# Fitting a helical minibinder to TerB

The surface this binder covers is made mostly of helices. Phenylalanine, leucine and methionine side chains form a greasy patch, with glutamines and charged residues alongside. It belongs to the tellurite resistance protein TerB from Bacteroidota.

The target sequence, which may be one domain of the protein: MATGNSFDELLNTKKKKLSFFQNLIIVATADRYLDEQESDFLVTIGQQLELSEQDTSPIAENLGVLSFIIPEDGMQKTLELQTLVMMMLQDGNLADKEYNLCLEYARRVGYPKELLDDMINQLKVGQ

The starting design, an 89-residue minibinder that docks through its first and third helices: DELELAKIYLEFNKDNIKEAFEITKLFKKHKGDPEGRRRTRRRARRAIRRAEEKAKANPKLPPVIYKFLYFFLFILFAKNGDFFFLLND

A model of the two together, with the target as the first chain:
């Protein structure tokens, strides 16, 4: 039986949705100014998470001072790390700055470098 | 143990990730071809159903783990400026 929004089953509170959104924005904006494509991507994500402009404007307005929010749930930690890597992979590669951001997230959630490297390899092979 | 579960999640999603990339490539290829995009959405629905059945068959996996595939497809489509949804199709 198909449902309309699988995100609600993975991120089942607004707090989790906002946490996810903030962590995504930190990495998406780390090495450059948001261009129109990145902005459209983030708007699309916010809409899918059913977040209002009131919910997301403080995050977008404070990009220079945002910090990763550490999830309480291990499934969310894994989902977020995979998403960060998926966003940053370009033609099967991560640039050094992008890798270091993913590694910082992994360190903050308690995951070893080896797990991140395995995750990157799986995504490279799948591409 | 969160780390061990993360490793199990990665192994479970290995083939799902490959399929998500293939589906995304096909959807992009069929730009301007509504029938091709319709077939690609059907393939995505089948892949999600297969992932659900596989997750149900493995007692070590939380039942919701198959939703990672839906999430992967959404992220990949959004990166290409496309919107992904499976409702009523």
């Amino acid at each position: 039986m198909a449902t309309g929004n699988s995100f609600d089953e993975l991120l089942n509170t607004k707090k989790k949705k906002l946490s996810f959104f903030q962590n995504l924005i930190i990495v998406a904006t780390a090495d450059r100014y948001l261009d129109e494509q990145e902005s459209d991507f983030l708007v699309t994500i916010g809409q899918q998470l059913e977040l209002s402009e009131q919910d997301t404007s403080p995050i977008a307005e404070n990009l220079g001072v945002l910090s990763f929010i550490i999830p309480e749930d291990g499934m969310q930690k894994t989902l977020e790390l995979q998403t960060l890597v998926m966003m940053m992979l370009q033609d099967g590669n991560l640039a050094d700055k992008e890798y270091n951001l993913c590694l910082e997230y992994a360190r903050r959630v308690g995951y070893p470098k080896e797990l991140l490297d395995d995750m990157i390899n799986q995504l490279k092979v799948g591409q | 143990d969160e780390l061990e579960l993360a490793k199990i999640y990665l192994e479970f999603n290995k083939d799902n990730i490959k399929e998500a990339f293939e589906i995304t490539k096909l959807f992009k290829k069929h730009k301007g071809d509504p029938e091709g995009r319709r077939r690609t959405r059907r393939r995505a629905r089948r892949a999600i159903r297969r992932a659900e059945e596989k997750a149900k068959a493995n007692p070590k996996l939380p039942p919701v783990i198959y939703k990672f595939l839906y999430f992967f497809l959404f992220i990949l489509f959004a990166k290409n400026g496309d919107f992904f949804f499976l409702l009523n199709d």

All structures and binding changes here are computed, not measured in the lab. In each round, a script mutates the binder's parent sequence, meaning the best design so far, and the mutations carry forward only if the variant ranks better.

## The two docking helices

Round 1. What happens on changing phenylalanine 21 to isoleucine and phenylalanine 71 to proline? In helix 1, Phe21 rests on target Leu123, Gly126 and Gln127; in helix 3, Phe71 meets target Phe7, Phe20 and Leu79.

Result: The variant ranks worse. Ile21 keeps only target Leu123, and Pro71 lies against target Ser6 and Phe7. Proline lacks the backbone hydrogen that helices rely on, so it may distort helix 3.

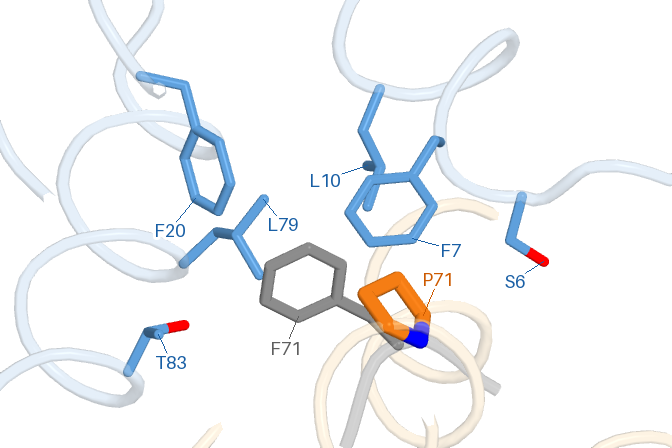
Phenylalanine 71 to proline near target Ser6, Phe7, Phe20 and Leu79, with the old side chain gray, the new one orange and target residues blue. These views use one predicted model apiece and draw its polar contacts as dashes; only those that persist from model to model count as bonds in the text.

Round 2. How about leucine 3 to isoleucine, isoleucine 17 to leucine, phenylalanine 21 to serine and phenylalanine 72 to methionine? Leu3 touches target Pro112 and Leu115, Ile17 grazes the target near binder Phe21, and Phe72 covers target Gln82 and Met86.

Result: This combination is predicted to bind more weakly. Leu17 settles against target Gln122 and Leu123, but Ile3, Ser21 and Met72 retain only target Pro112, Gly126 and Met86, respectively. Removing the broad aromatic rings may outweigh the gain.

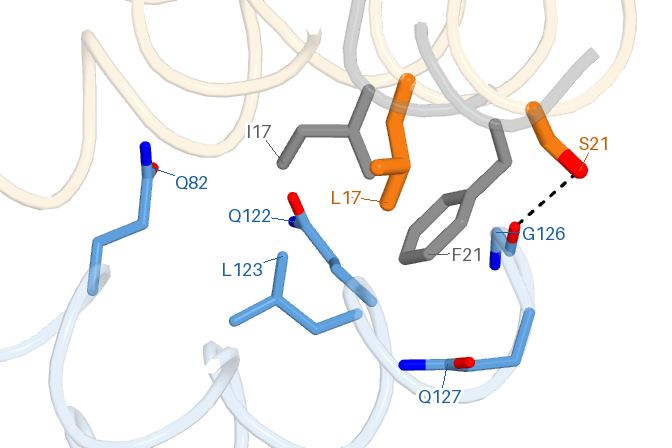
Phenylalanine 21 to serine and isoleucine 17 to leucine, near target Gln122, Leu123 and Gly126.

Round 3. What comes of phenylalanine 72 to serine with alanine 78 to leucine? The ring lies over target Gln82 and Met86, the alanine against target Phe41.

Result: It scores below the parent sequence. Leu78 extends to target Thr44 and Ile45, while Ser72 touches only target Met86. A small polar residue probably covers that methionine poorly.

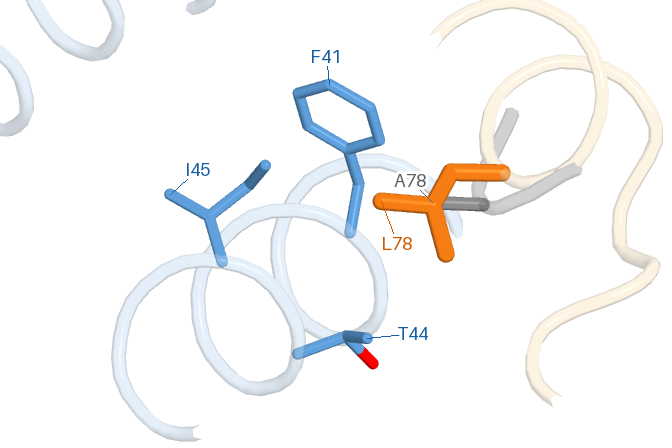
Alanine 78 to leucine, beside target Phe41, Thr44 and Ile45.

Round 4. How do alanine 6 to tryptophan and isoleucine 75 to histidine fare? Ala6 sits against target Tyr111 and Leu115, and Ile75 against target Phe41, Thr83 and Met86.

Result: The pair is predicted to be severely damaging. The binder shifts, placing Trp6 by target Gln82, Met119, Gln122 and Leu123, and His75 by target Phe41 and Met87. Tryptophan may not fit the alanine's space, and histidine may be too polar for its surroundings.

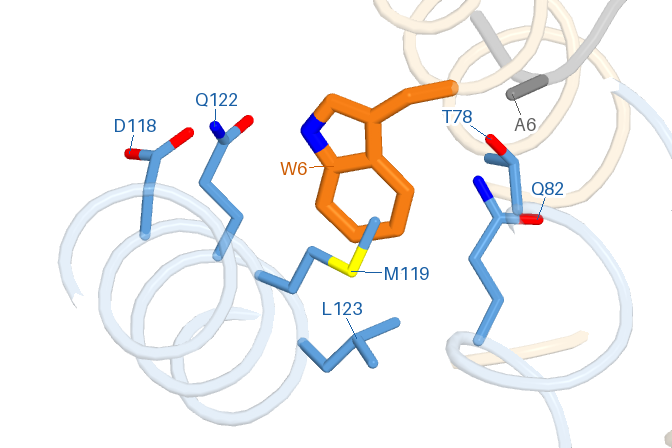
Alanine 6 to tryptophan near target Gln82, Met119 and Leu123, with the old binder laid onto the new pose.

## The start of helix 3 and the middle of helix 1

Round 5. What follows from phenylalanine 68 to glutamine and tyrosine 70 to glutamate? Phe68 contacts target Leu10, Met75 and Leu79, and Tyr70 leans on target Ser6.

Result: The design ranks better and becomes the parent sequence. Gln68 keeps both target leucines, and Glu70 hydrogen-bonds to target Ser6. Elsewhere, binder Asn13 gains a hydrogen bond to target Gln82. Polar side chains may suit this edge, though neither mutation is tested alone.

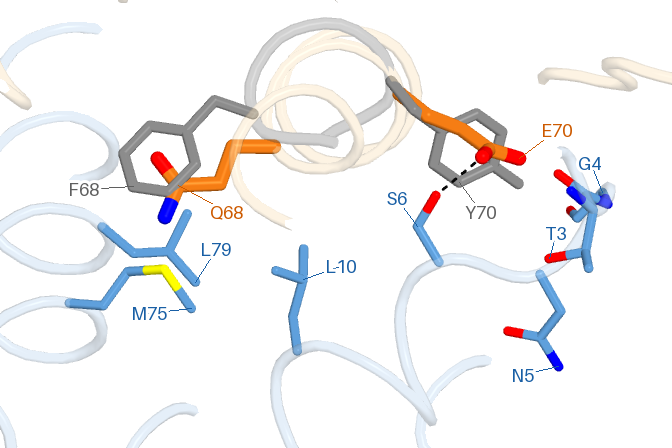
Phenylalanine 68 to glutamine and tyrosine 70 to glutamate, near target Ser6, Leu10, Met75 and Leu79.

Round 6. What about lysine 18 to histidine and glutamate 70 to threonine? Lys18 touches target Leu123 and hydrogen-bonds to the backbone of target Gln122, while Glu70 bonds to target Ser6.

Result: The mutations are predicted to be tolerated, without improvement. His18 adds a hydrogen bond to the backbone of target Val125, and Thr70 makes no lasting contact. The Ser6 bond appears dispensable or compensated.

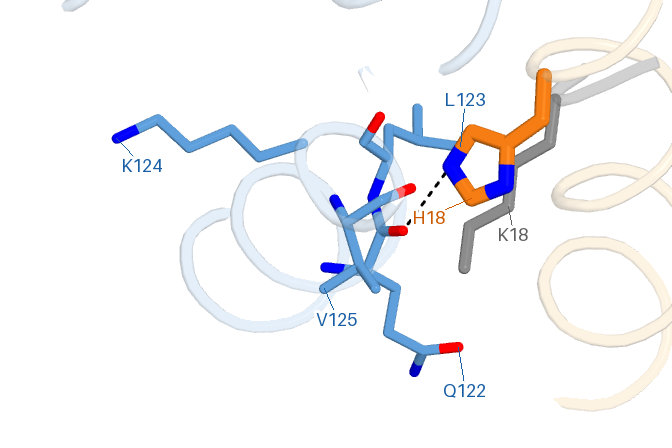
Lysine 18 to histidine, beside target Gln122, Leu123 and Val125.

Round 7. Does anything change with leucine 10 to threonine and glutamate 70 to valine? Binder Leu10 sits among target Thr78, Gln82 and Leu115, and Glu70 still pairs with target Ser6.

Result: The variant ranks about level with the parent sequence. Thr10 touches target Met119 instead, and Val70 finds target Phe7, so the new contacts may offset the lost ones.

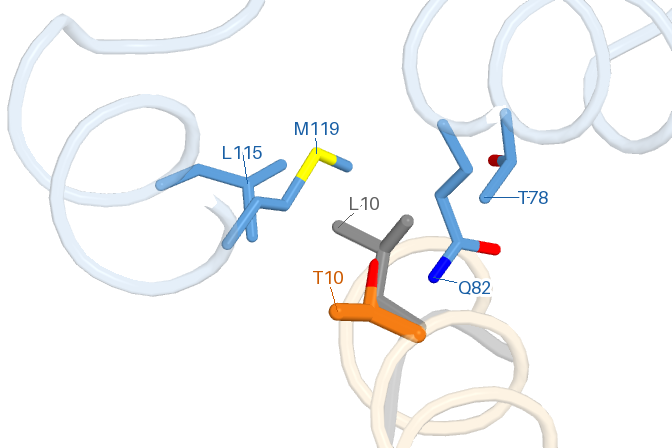
Leucine 10 to threonine, among target Thr78, Gln82, Leu115 and Met119.

## The hydrophobic center

Round 8. Where do isoleucine 17 to tyrosine and phenylalanine 74 to glutamate lead? Ile17 now touches target Gln82, Met86 and Leu123, and Phe74 nestles among target Phe7, Thr44, Ile45 and Gln48.

Result: This is expected to be a weaker binder. Tyr17 hydrogen-bonds to target Gln82, but binder Asn13 stops doing so, and Glu74 keeps only target Phe7. Placing a charge in a largely greasy site is a likely cost.

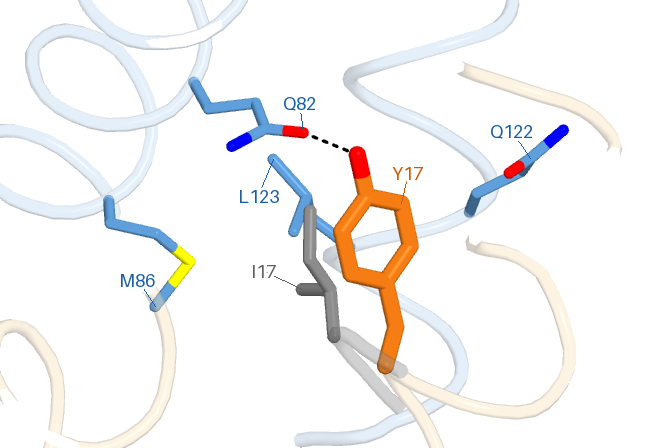
Isoleucine 17 to tyrosine, near target Gln82, Met86, Gln122 and Leu123.

Round 9. What is the effect of phenylalanine 21 to tyrosine and phenylalanine 72 to tyrosine? Phe21 now lies on target Met86 and Gln90, and Phe72 on target Leu79, Gln82 and Met86.

Result: Predicted binding is essentially unchanged. Tyr21 touches target Met86 and Leu123, and Tyr72 keeps the old ring's partners. Tyrosine presumably supplies much the same flat surface.

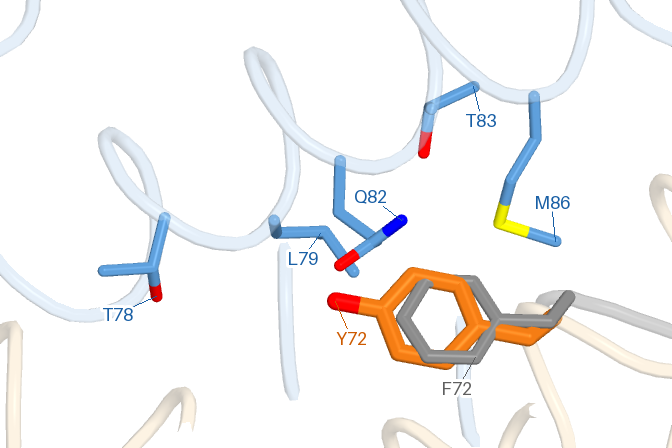
Phenylalanine 72 to tyrosine, against target Leu79, Gln82 and Met86.

## Along helix 1

Round 10. How does the design respond to glutamate 2 to isoleucine and glutamate 11 to leucine? Glu2 forms a salt bridge with target Lys77, and Glu11 only brushes target Gln122.

Result: It ranks far worse. Ile2 touches target Lys77 and Gly110 but cannot pair with a charge, Leu11 has no stable partner, and binder Leu10 and Ile17 lose packing against target Gln82. The salt bridge may help position helix 1.

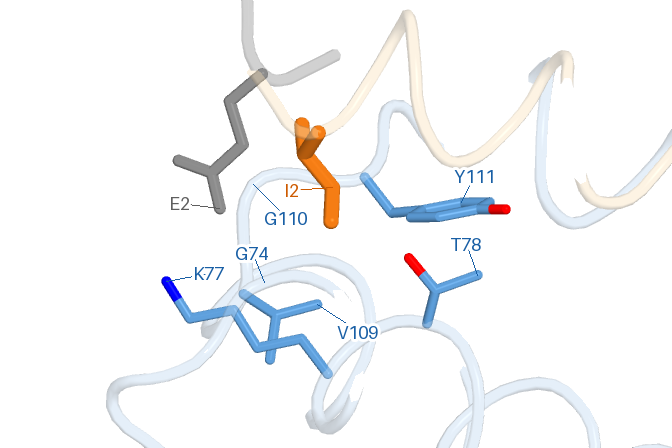
Glutamate 2 to isoleucine, near target Lys77 and Gly110.

Round 11. What do tyrosine 9 to glutamate and leucine 10 to methionine bring? Tyr9 lies on target Met75 and Thr78, and binder Leu10 on target Thr78, Gln82 and Leu115.

Result: Predicted to bind more tightly, this variant takes over as the parent sequence. Binder Glu9 hydrogen-bonds to target Thr78. Met10 keeps the leucine's contacts and adds target Leu81 and Tyr111, probably because its longer, flexible chain reaches further between the target's helices.

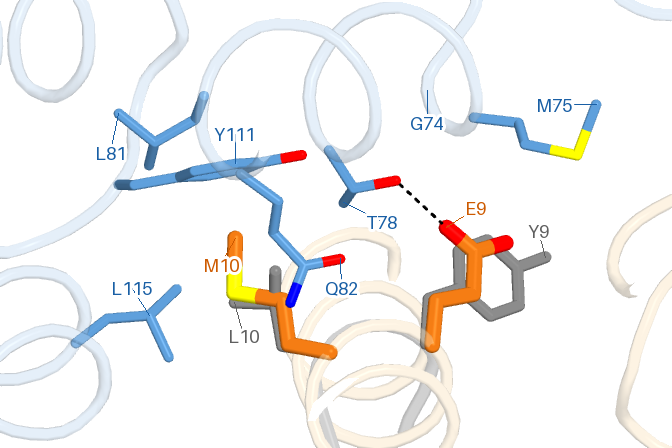
Leucine 10 to methionine and tyrosine 9 to glutamate, near target Thr78, Leu81, Gln82 and Tyr111.

Round 12. What if glutamate 2 to leucine, glutamate 9 to methionine, phenylalanine 21 to leucine and leucine 76 to isoleucine come together? The glutamates bond to target Lys77 and Thr78, while Phe21 and Leu76 both touch target Met86 and Gln90.

Result: The design scores far below the parent sequence. Both glutamates' bonds vanish, Leu21 and Ile76 leave target Met86, and Met10 loses target Thr78 and Gln82. Any of these losses could contribute.

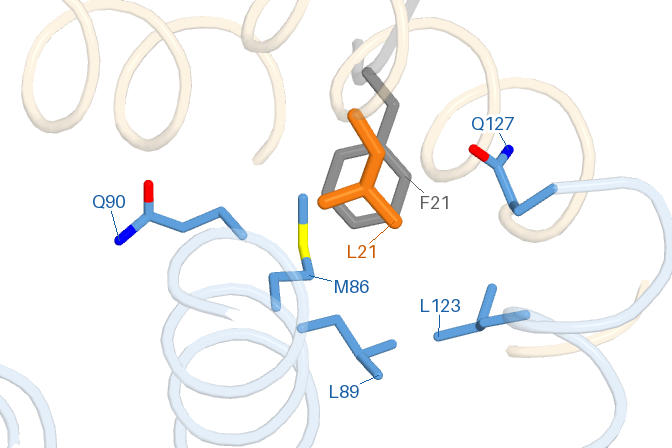
Phenylalanine 21 to leucine, near target Met86, Leu89 and Gln90.

Round 13. How about glutamate 2 to tyrosine and phenylalanine 85 to tyrosine? Glu2 pairs with target Lys77, whereas Phe85 sits in a binder loop without a regular target partner.

Result: The ranking hardly moves. Tyr2 hydrogen-bonds to target Lys77 and touches target Tyr111, and Tyr85 stays unengaged. Set beside the isoleucine and leucine variants, this suggests that a neutral polar partner for Lys77 can suffice.

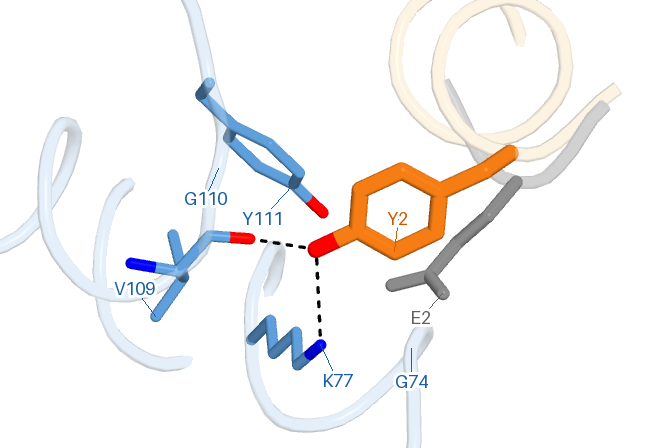
Glutamate 2 to tyrosine, beside target Lys77 and Tyr111.

Round 14. What happens with glutamate 9 to tyrosine and phenylalanine 21 to methionine? Binder Glu9 contacts target Met75 and Thr78, and Phe21 spans target Met86, Gln90 and Gln127.

Result: This pair is predicted to be tolerated, with no gain. Tyr9 touches the same residues, and Met21 covers target Met86, Leu89 and Gln90. Restoring tyrosine at little apparent cost hints that Met10 matters more in round 11, though the second mutation clouds the comparison.

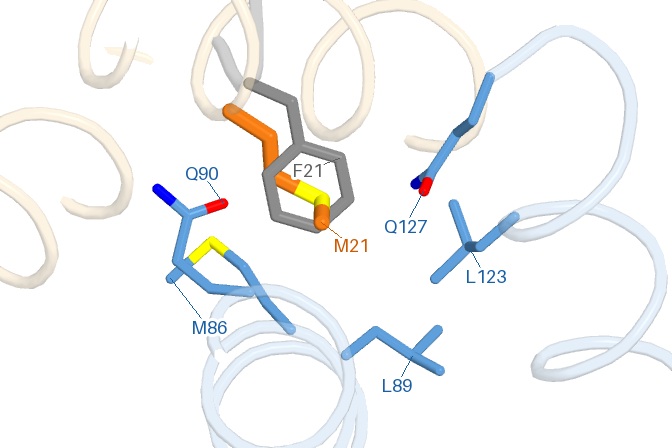
Phenylalanine 21 to methionine, near target Met86, Leu89 and Gln90.

## Helix 3 and the periphery

Round 15. How do phenylalanine 21 to proline and glutamine 68 to glutamate play out? Phe21 covers the area around target Met86, and Gln68 rests on target Leu10 and Leu79.

Result: A much weaker binder is expected. No reliable docking arrangement emerges, so contacts cannot explain it. Proline may disrupt helix 1, and the target's leucines may disfavor a neighboring charge.

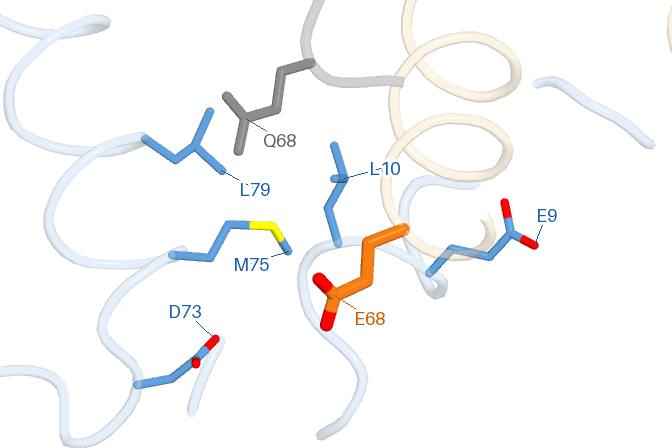
Glutamine 68 to glutamate near target Leu10 and Leu79, with the variant laid onto the earlier design's pose.

Round 16. What comes of phenylalanine 27 to tyrosine, valine 64 to glutamate, phenylalanine 71 to valine and phenylalanine 83 to glutamate? Phe27 has no consistent contact, Val64 touches target Met75, Phe71 meets target Phe7, Leu10, Phe20 and Leu79, and Phe83 skims target Thr44.

Result: The set is predicted to be advantageous and enters the parent sequence. Val71 keeps target Phe7 and Leu79, while the other new residues make little or no contact. Binder Ile75 now reaches target Phe20, and binder Ile65 meets target Met75. The smaller valine may let its neighbors settle closer, but no single mutation can take the credit.

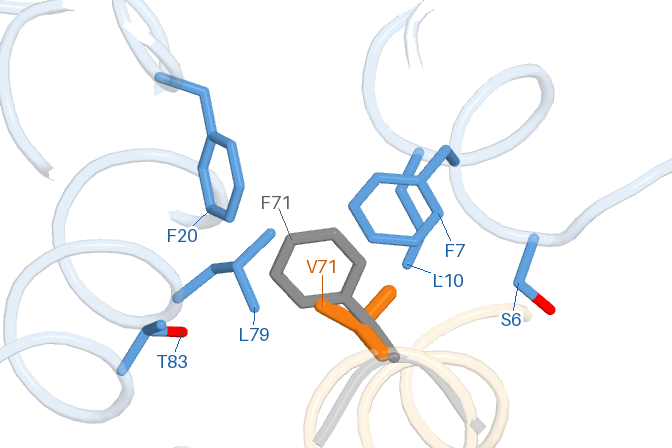
Phenylalanine 71 to valine, among target Phe7, Leu10, Phe20 and Leu79.

Round 17. Do alanine 44 to isoleucine, in helix 2, and asparagine 88 to serine, in the tail, make a difference? Neither original residue stays in touch with the target.

Result: The variant scores on a par with the parent sequence, probably because both positions remain outside the interface.

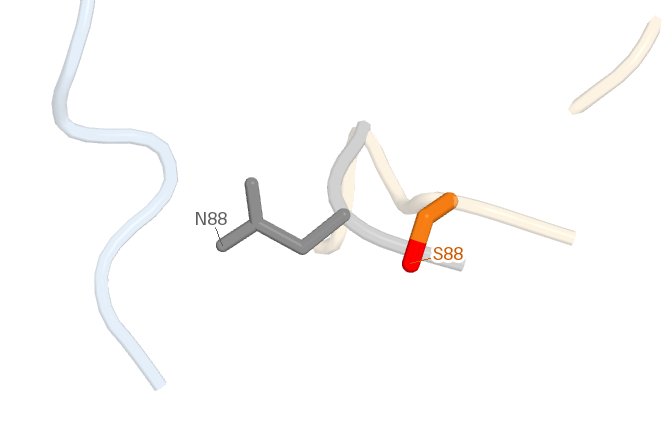
Asparagine 88 to serine, with the old binder laid onto the new pose and no target residue close enough to draw.

Round 18. What about leucine 69 to phenylalanine, in helix 3, with asparagine 88 to serine? Again, neither holds a target contact.

Result: The design ranks about the same and is not kept. Neither new side chain engages the target, suggesting that position 69 faces away from it.

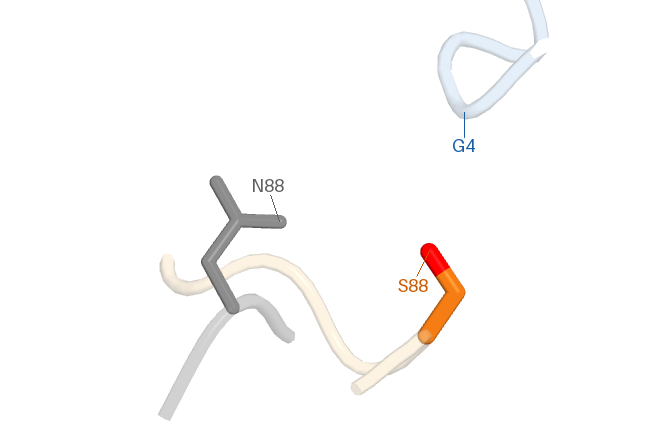
Asparagine 88 to serine near target Gly4, with the old binder laid onto the new pose.

## The whole interface

The best design comes from round 16 and ranks far better than the start. It carries Gln68 and Glu70 from round 5, Glu9 and Met10 from round 11, and Tyr27, Glu64, Val71 and Glu83 from round 16. Its interface is predicted with confidence.

The final sequence: DELELAKIEMEFNKDNIKEAFEITKLYKKHKGDPEGRRRTRRRARRAIRRAEEKAKANPKLPPEIYKQLEVFLFILFAKNGDEFFLLND

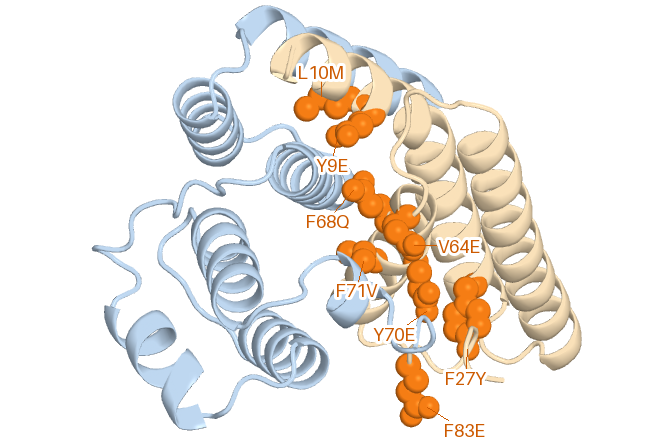
The final complex, with the target pale blue, the binder pale orange and side chains that differ from the start as orange spheres.

The predictions favor a hydrophobic face on binder helix 3: an aromatic ring at 72 over target Met86, phenylalanine at 74 by target Phe7 and Ile45, and isoleucine at 75 by target Phe41. Valine suffices at 71. Around this core, neutral glutamine suits 68, position 70 is permissive, and binder Lys79 pairs with target Asp91.

On helix 1, they favor a polar partner for target Lys77 at position 2, a small residue at 6, methionine at 10, and an aromatic residue or methionine at 21 that reaches target Met86.

The predictions argue against prolines in the docking helices, bulk at 6, purely greasy side chains at 2, a negative charge at 68 or 74, and polar replacements such as serine at 72 or histidine at 75. Because every round combines mutations, each of these preferences remains an inference.